Client: The target is the ribosomal-processing cysteine protease Prp from Methanobrevibacter sp., with this sequence: MIKVKGNYINAMGKTKKDYFIFTDVEVTGHATHLNYNLNKLVCAGVSACCVGIRRLIDEGQFNIVIEKGYFHCWTERKHNLKQSLDRDSVHALNTLICQLYEIYTMYPSAFASFDLIDIKENIEDERKRNDEQQWGGHHTRPKRRNIQQMGVCSIIKE

My starting design is an 87-residue minibinder: NSSSSSSSFSLLSAFSSMSDSELAKFAIKLSSLSPDEAYEEMSRFYAKVNGGKKELDLNKKEDREALSREFIAFAPAVIRLLRKPKQ

Predicted complex (target, then binder):
């Protein structure tokens, strides 16, 4: 089964407008719970989404590993992310999550998990709250409505 | 002089005109390749669609980025295929 994990912050400024930044996106595994042909097509869709953003990622700021059945893109940057991270990379990762979520809603049995984890606190705040954050309520696992609010569906049209 | 249509460079248009069977076969083929091989295969498809007139040089960053944008158009086409009822 496919596992999707995305760690993100919502870098809302004074405008209070959502600005989701994924700092770690990992996609692993293969579709195994559908019929043979549909498993292959779901894997093809997931692969297309992951490979499609490969060259949009700024490798000066993000580490990226893509292999068959494995995608991992993450940044080790911890501070001033809204102002410092490459906007095309941030947008590409948001797009990837939205696309993978759409496949997940169509074929949920192909996925073992789809976990989006809000790590809103900076590293210092995260260290102070380390023991509670990943088991918390809606802040560490946003609802599907929050994914739609990321607003990335109209990428590269022109 | 050549009368190539620049509108023929849009892979989104090409993917929209492919049959479901053709698109599925292409998507499965790409997923069986390494990322570099998948980009090479997409580059060959791009050249075919534009009649071989504009060949992207994957050694150039700007051409790899341009191909990545066309590859991004591919993902929505496969997702649309996945929305259709299957047996």
């Amino acid at each position: 089964m496919i596992k999707v994990k995305g760690n993100y912050i919502n870098a809302m400024g004074k405008t209070k407008k959502d600005y989701f930044i994924f700092t770690d996106v990992e996609v692993t595994g293969h579709a195994t719970h559908l019929n043979y042909n549909l498993n292959k097509l779901v894997c093809a869709g997931v692969s297309a989404c992951c490979v499609g953003i490969r060259r949009l990622i700024d490798e000066g700021q993000f580490n990226i590993v893509i292999e068959k059945g494995y995608f991992h893109c993450w940044t080790e940057r911890k501070h001033n992310l809204k102002q410092s991270l490459d906007r095309d990379s941030v947008h590409a990762l948001n797009t990837l999550i939205c696309q993978l979520y759409e496949i997940y809603t169509m074929y949920p049995s192909a996925f073992a998990s789809f976990d989006l984890i809000d790590i809103k606190e900076n590293i210092e705040d995260e260290r102070k709250r380390n023991d509670e954050q990943q088991w918390g309520g809606h802040h560490t696992r946003p609802k599907r409505r929050n994914i739609q609010q990321m607003g990335v569906c109209s990428i590269i049209k022109e | 002089n050549s009368s190539s249509s620049s509108s023929s460079f849009s892979l989104l248009s090409a993917f929209s005109s492919m049959s479901d069977s053709e698109l599925a076969k292409f998507a499965i083929k790409l997923s069986s390749l390494s990322p570099d091989e998948a980009y090479e295969e997409m580059s060959r498809f791009y050249a075919k669609v534009n009649g071989g007139k504009k060949e992207l040089d994957l050694n150039k960053k700007e051409d790899r980025e341009a191909l990545s944008r066309e590859f991004i158009a591919f993902a929505p086409a496969v997702i649309r295929l996945l929305r259709k009822p299957k047996q």

Where do they meet?

Consultant: Mostly along the target's helical stretch from L38 to L56, with Q99 to Y107 on one side and I66 and K68 on another. The binder lays helix 4 across this surface, flanked by helices 2 and 3. Every structure and outcome here is a computed prediction, not a laboratory measurement.

Client: Taking the starting design as the reference, what does L82R in helix 4 do?

Consultant: It is expected to reduce affinity greatly. The binder's L82 nestles among target residues L41, V42, I103, M106 and Y107, and its backbone hydrogen-bonds to Y107. With arginine, no reliable bound arrangement emerges, probably because this greasy pocket cannot accommodate a charge.

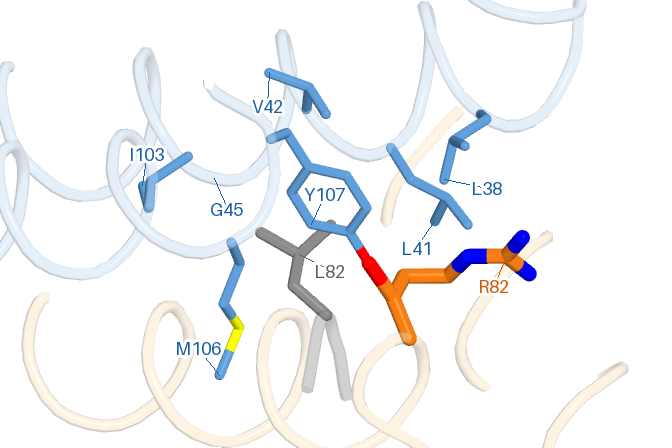
L82R near target L41, V42, I103, M106 and Y107, with the old side chain gray, the new one orange and target residues blue. Only one of the repeated predictions is pictured each time, with dashes for its possible hydrogen bonds; the text follows the consensus of the predictions, so the two can differ.

Client: And its neighbor, with L81Y?

Consultant: That candidate is predicted to bind far more weakly. Tyrosine rests on the target's L41, as leucine does, and the binder's I28 now reaches L41 too. The contacts don't explain the drop, though the ring may fit poorly.

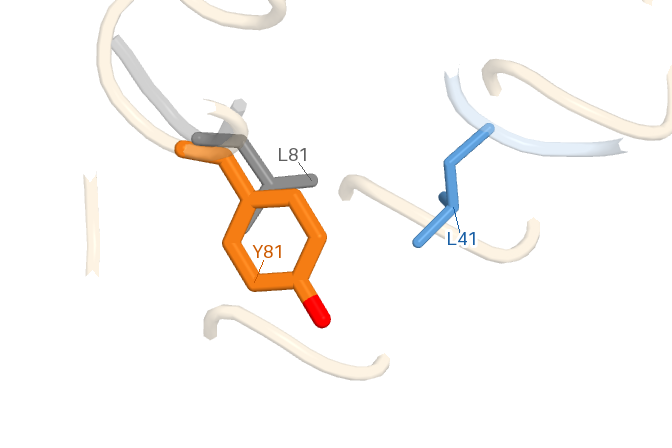
L81Y beside target L41.

Client: What about I28W, in helix 2?

Consultant: Weaker binding is predicted. Both side chains lie against the target's K40, so tryptophan adds bulk without finding a new partner. Binder S68 gains a hydrogen bond to the backbone of target G52, and binder F71 reaches target A48, but these evidently don't compensate.

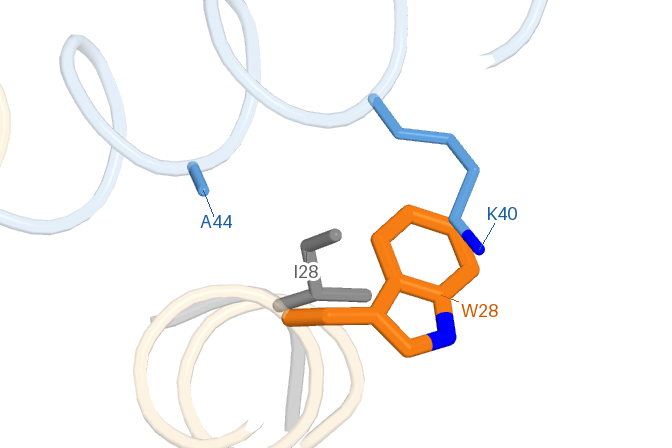
I28W with target K40 and A44.

Client: How does S32D fare?

Consultant: Predicted affinity is about the same. Serine only grazes the target's K68, while aspartate forms a salt bridge with it. At the edge of an interface, water competes for both charges, which may cancel the benefit.

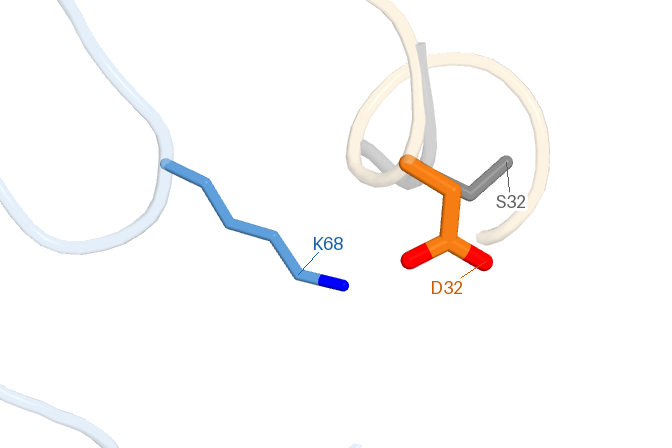
S32D beside target K68.

Client: Back in helix 4, what comes of A75S?

Consultant: No real change in affinity is expected. Alanine sits against the target's A48 and C49. Serine keeps the C49 contact and hydrogen-bonds to the A48 backbone. It is probably small enough to fit, with the bond offsetting the cost of burying a hydroxyl.

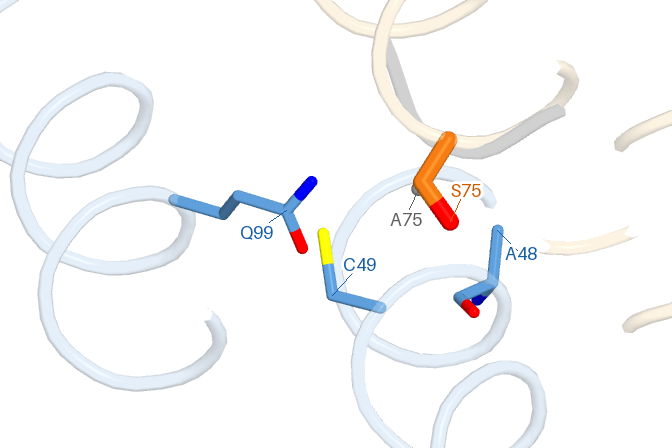
A75S with target A48, C49 and Q99.

Client: What happens with A27V, in helix 2?

Consultant: This replacement is expected to reduce affinity sharply. Alanine just brushes the target's A44, and with valine the binder has no dependable predicted placement. A light contact need not mean there is spare room.

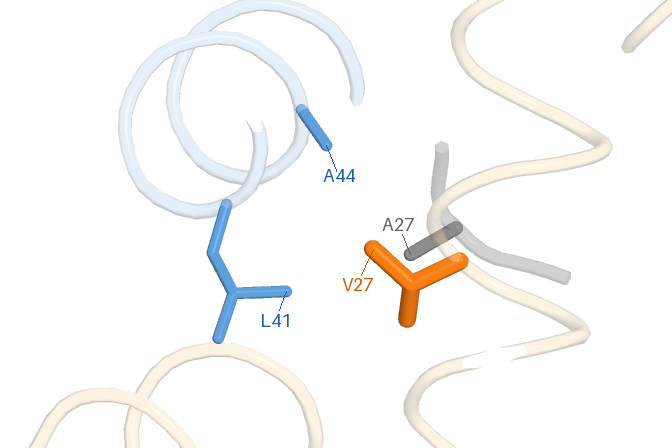
A27V with target L41 and A44.

Client: And A27Y at the same position?

Consultant: It too is predicted to bind much more weakly, again without a trustworthy complex. Since both a branched side chain and an aromatic one lose ground, I infer that helix 2 needs something small here, either to approach the target's A44 or to pack within the binder.

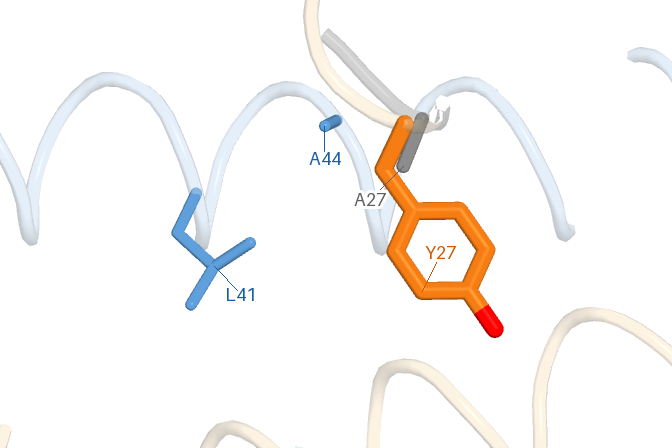
A27Y with target L41 and A44.

Client: What does S31D do, a turn further along?

Consultant: It leaves expected affinity roughly unchanged. Aspartate keeps serine's contact with the target's A44, and also touches and hydrogen-bonds to target S47. The new bond may only repay the cost of pulling water off the carboxylate.

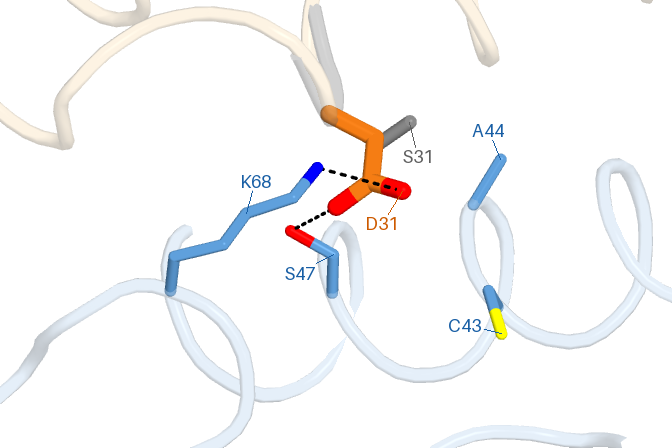
S31D with target C43, A44, S47 and K68.

Client: How about A24V, earlier in that helix?

Consultant: The candidate is predicted to bind more weakly. Valine, like alanine, only skims the target's L41. Elsewhere, binder Y39 and S68 gain hydrogen bonds to the backbone of target G52, and binder R69 meets target L56. These gains don't account for a loss, but valine's branching is less comfortable in a helix and may disturb the fit.

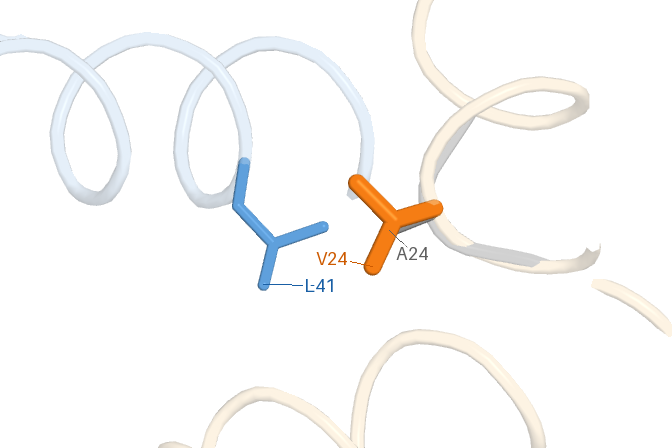
A24V beside target L41.

Client: What is the prediction for A75L?

Consultant: It is expected to reduce affinity by a wide margin. Leucine keeps the target's C49 but trades A48 for Q99. Contacts shift along helix 4: binder I72 loses target L56, and binder I79 exchanges target I103 for M106. With serine tolerated here, the likely problem is size, with leucine wedging the helix out of place.

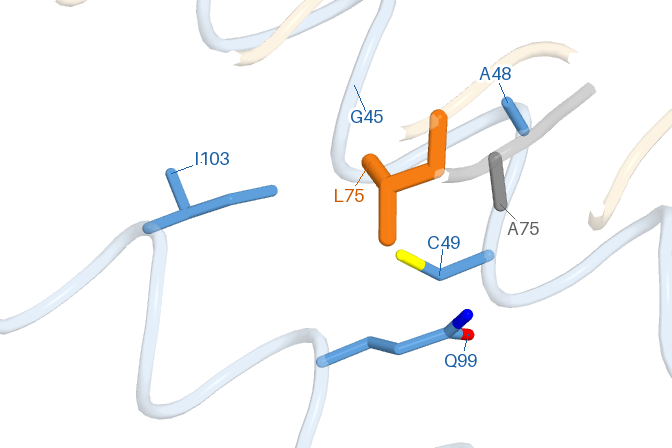
A75L with target G45, A48, C49, Q99 and I103.

Client: And L81A?

Consultant: The prediction is for weaker binding. Alanine no longer holds the target's L41, and binder V78 loses target G45, although the distant contacts seen with A24V appear again. Alongside the tyrosine result, this suggests the position needs leucine's reach and its aliphatic shape.

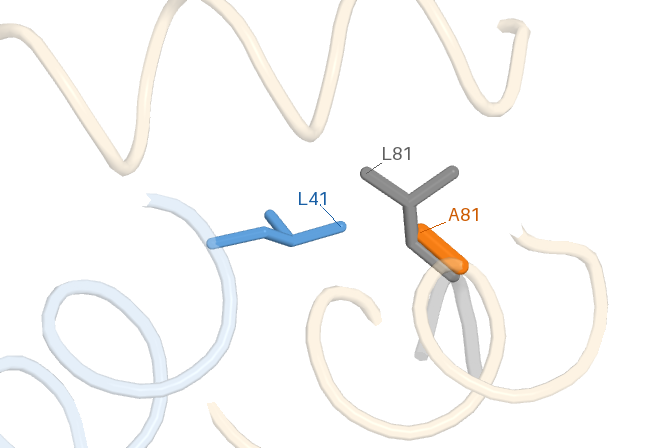
L81A beside target L41.

Client: What about F71L, also in helix 4?

Consultant: This candidate is predicted to bind about as tightly as the reference. Phenylalanine lies over the target's V51 and G52, whereas leucine makes no lasting contact with the target. Apparently the phenyl ring's contribution can be spared.

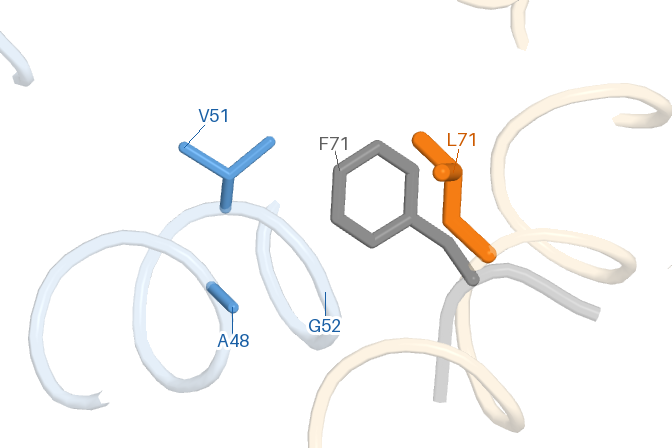
F71L with target A48, V51 and G52.

Client: How does R83Y compare?

Consultant: It is expected to reduce affinity. Arginine forms a salt bridge with the target's E102 and leans on M106. Tyrosine keeps M106 but gives up the charge pairing, and binder K86 loses target L38. This salt bridge seems to matter, perhaps because it borders the hydrophobic pocket.

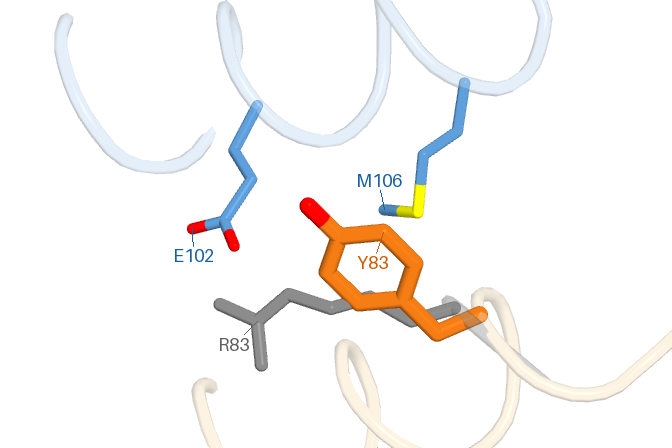
R83Y with target E102 and M106.

Client: What does P35A do, in helix 3?

Consultant: That replacement is expected to enhance affinity. Proline touches the target's I66, and alanine touches both I66 and V51. Binder R64 and S68 also disengage from target R55, ending a close approach between positive arginines. The added packing, the eased repulsion or a freer backbone could each contribute. This candidate becomes the reference.

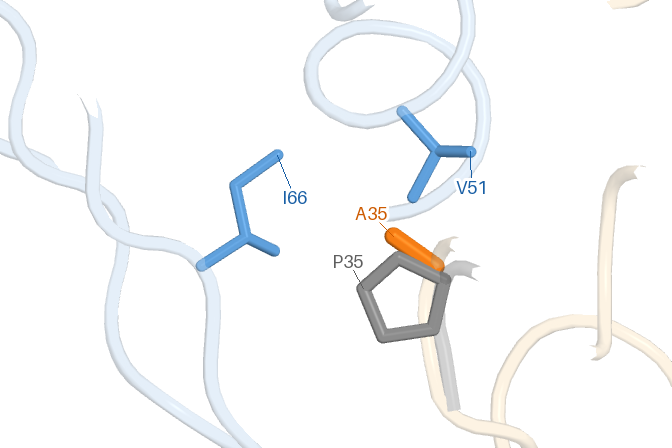
P35A with target V51 and I66.

Client: With P35A in place, what about F71Y?

Consultant: Tighter binding is predicted, so it is carried into the reference too. Tyrosine covers the target's V51 and G52 just as phenylalanine does, so the contacts leave the gain unexplained. Its hydroxyl may suit a partly exposed spot, which would also fit the indifference to leucine, but no new hydrogen bond to the target appears.

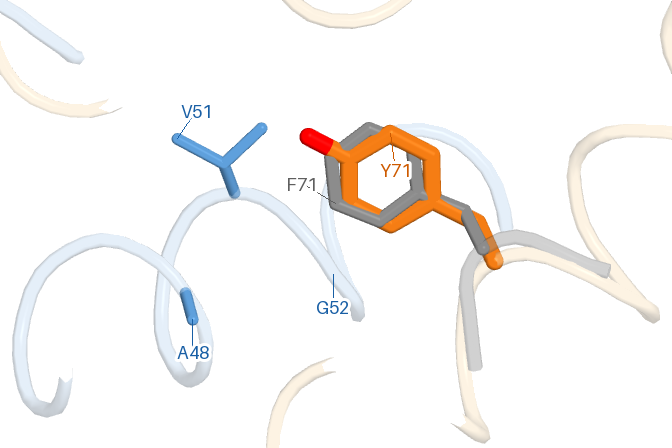
F71Y with target A48, V51 and G52.

Client: And R69T, in helix 4?

Consultant: Expected affinity stays about level with the reference, so the replacement is not kept. Neither arginine nor threonine engages the target consistently, which probably explains why losing the charge matters little.

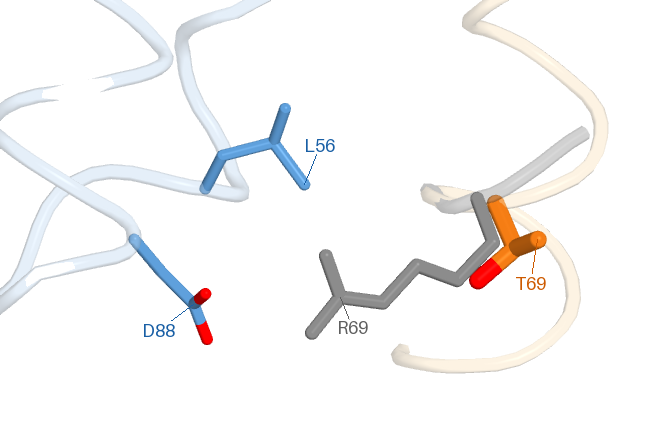
R69T with target L56 and D88.

Client: Which design comes out best overall?

Consultant: The one carrying P35A and F71Y. It is predicted to bind far more tightly than the starting design, with a confidently modelled interface. Its sequence is: NSSSSSSSFSLLSAFSSMSDSELAKFAIKLSSLSADEAYEEMSRFYAKVNGGKKELDLNKKEDREALSREYIAFAPAVIRLLRKPKQ

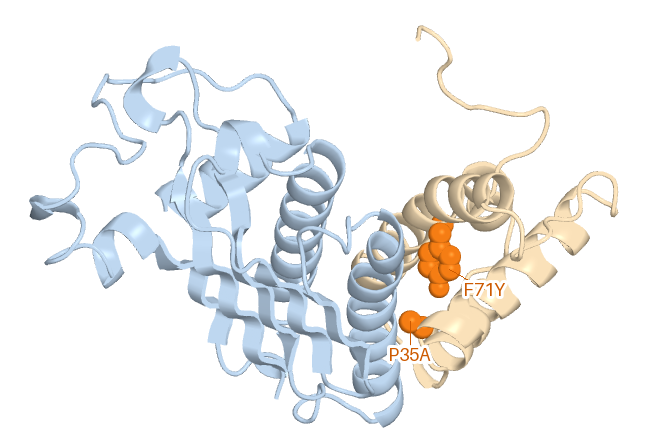
The whole final complex, with the target pale blue, the binder pale orange and the P35A and F71Y side chains as orange spheres.

Client: So what does this target want from a binder?

Consultant: The predictions favor a closely fitted, largely hydrophobic helix 4. On the binder, that means leucine at 82 for the pocket lined by target V42, I103, M106 and Y107, leucine at 81 against target L41, and arginine at 83 opposite target E102. Position 75 should stay small, alanine or serine, over target A48 and C49. Binder Y39, I72, F74, V78 and I79 also line the interface, though no candidate tests them.

Around the target's V51, the predictions favor alanine at binder position 35 and tyrosine at 71. In helix 2, they favor keeping alanine at 24 and 27 and isoleucine at 28. They argue against a positive charge at 82, against added bulk at 24, 27, 28, 75 or 81, and against trimming 81 to alanine. Extra polar contacts from 31 or 32 are tolerated but bring no predicted gain.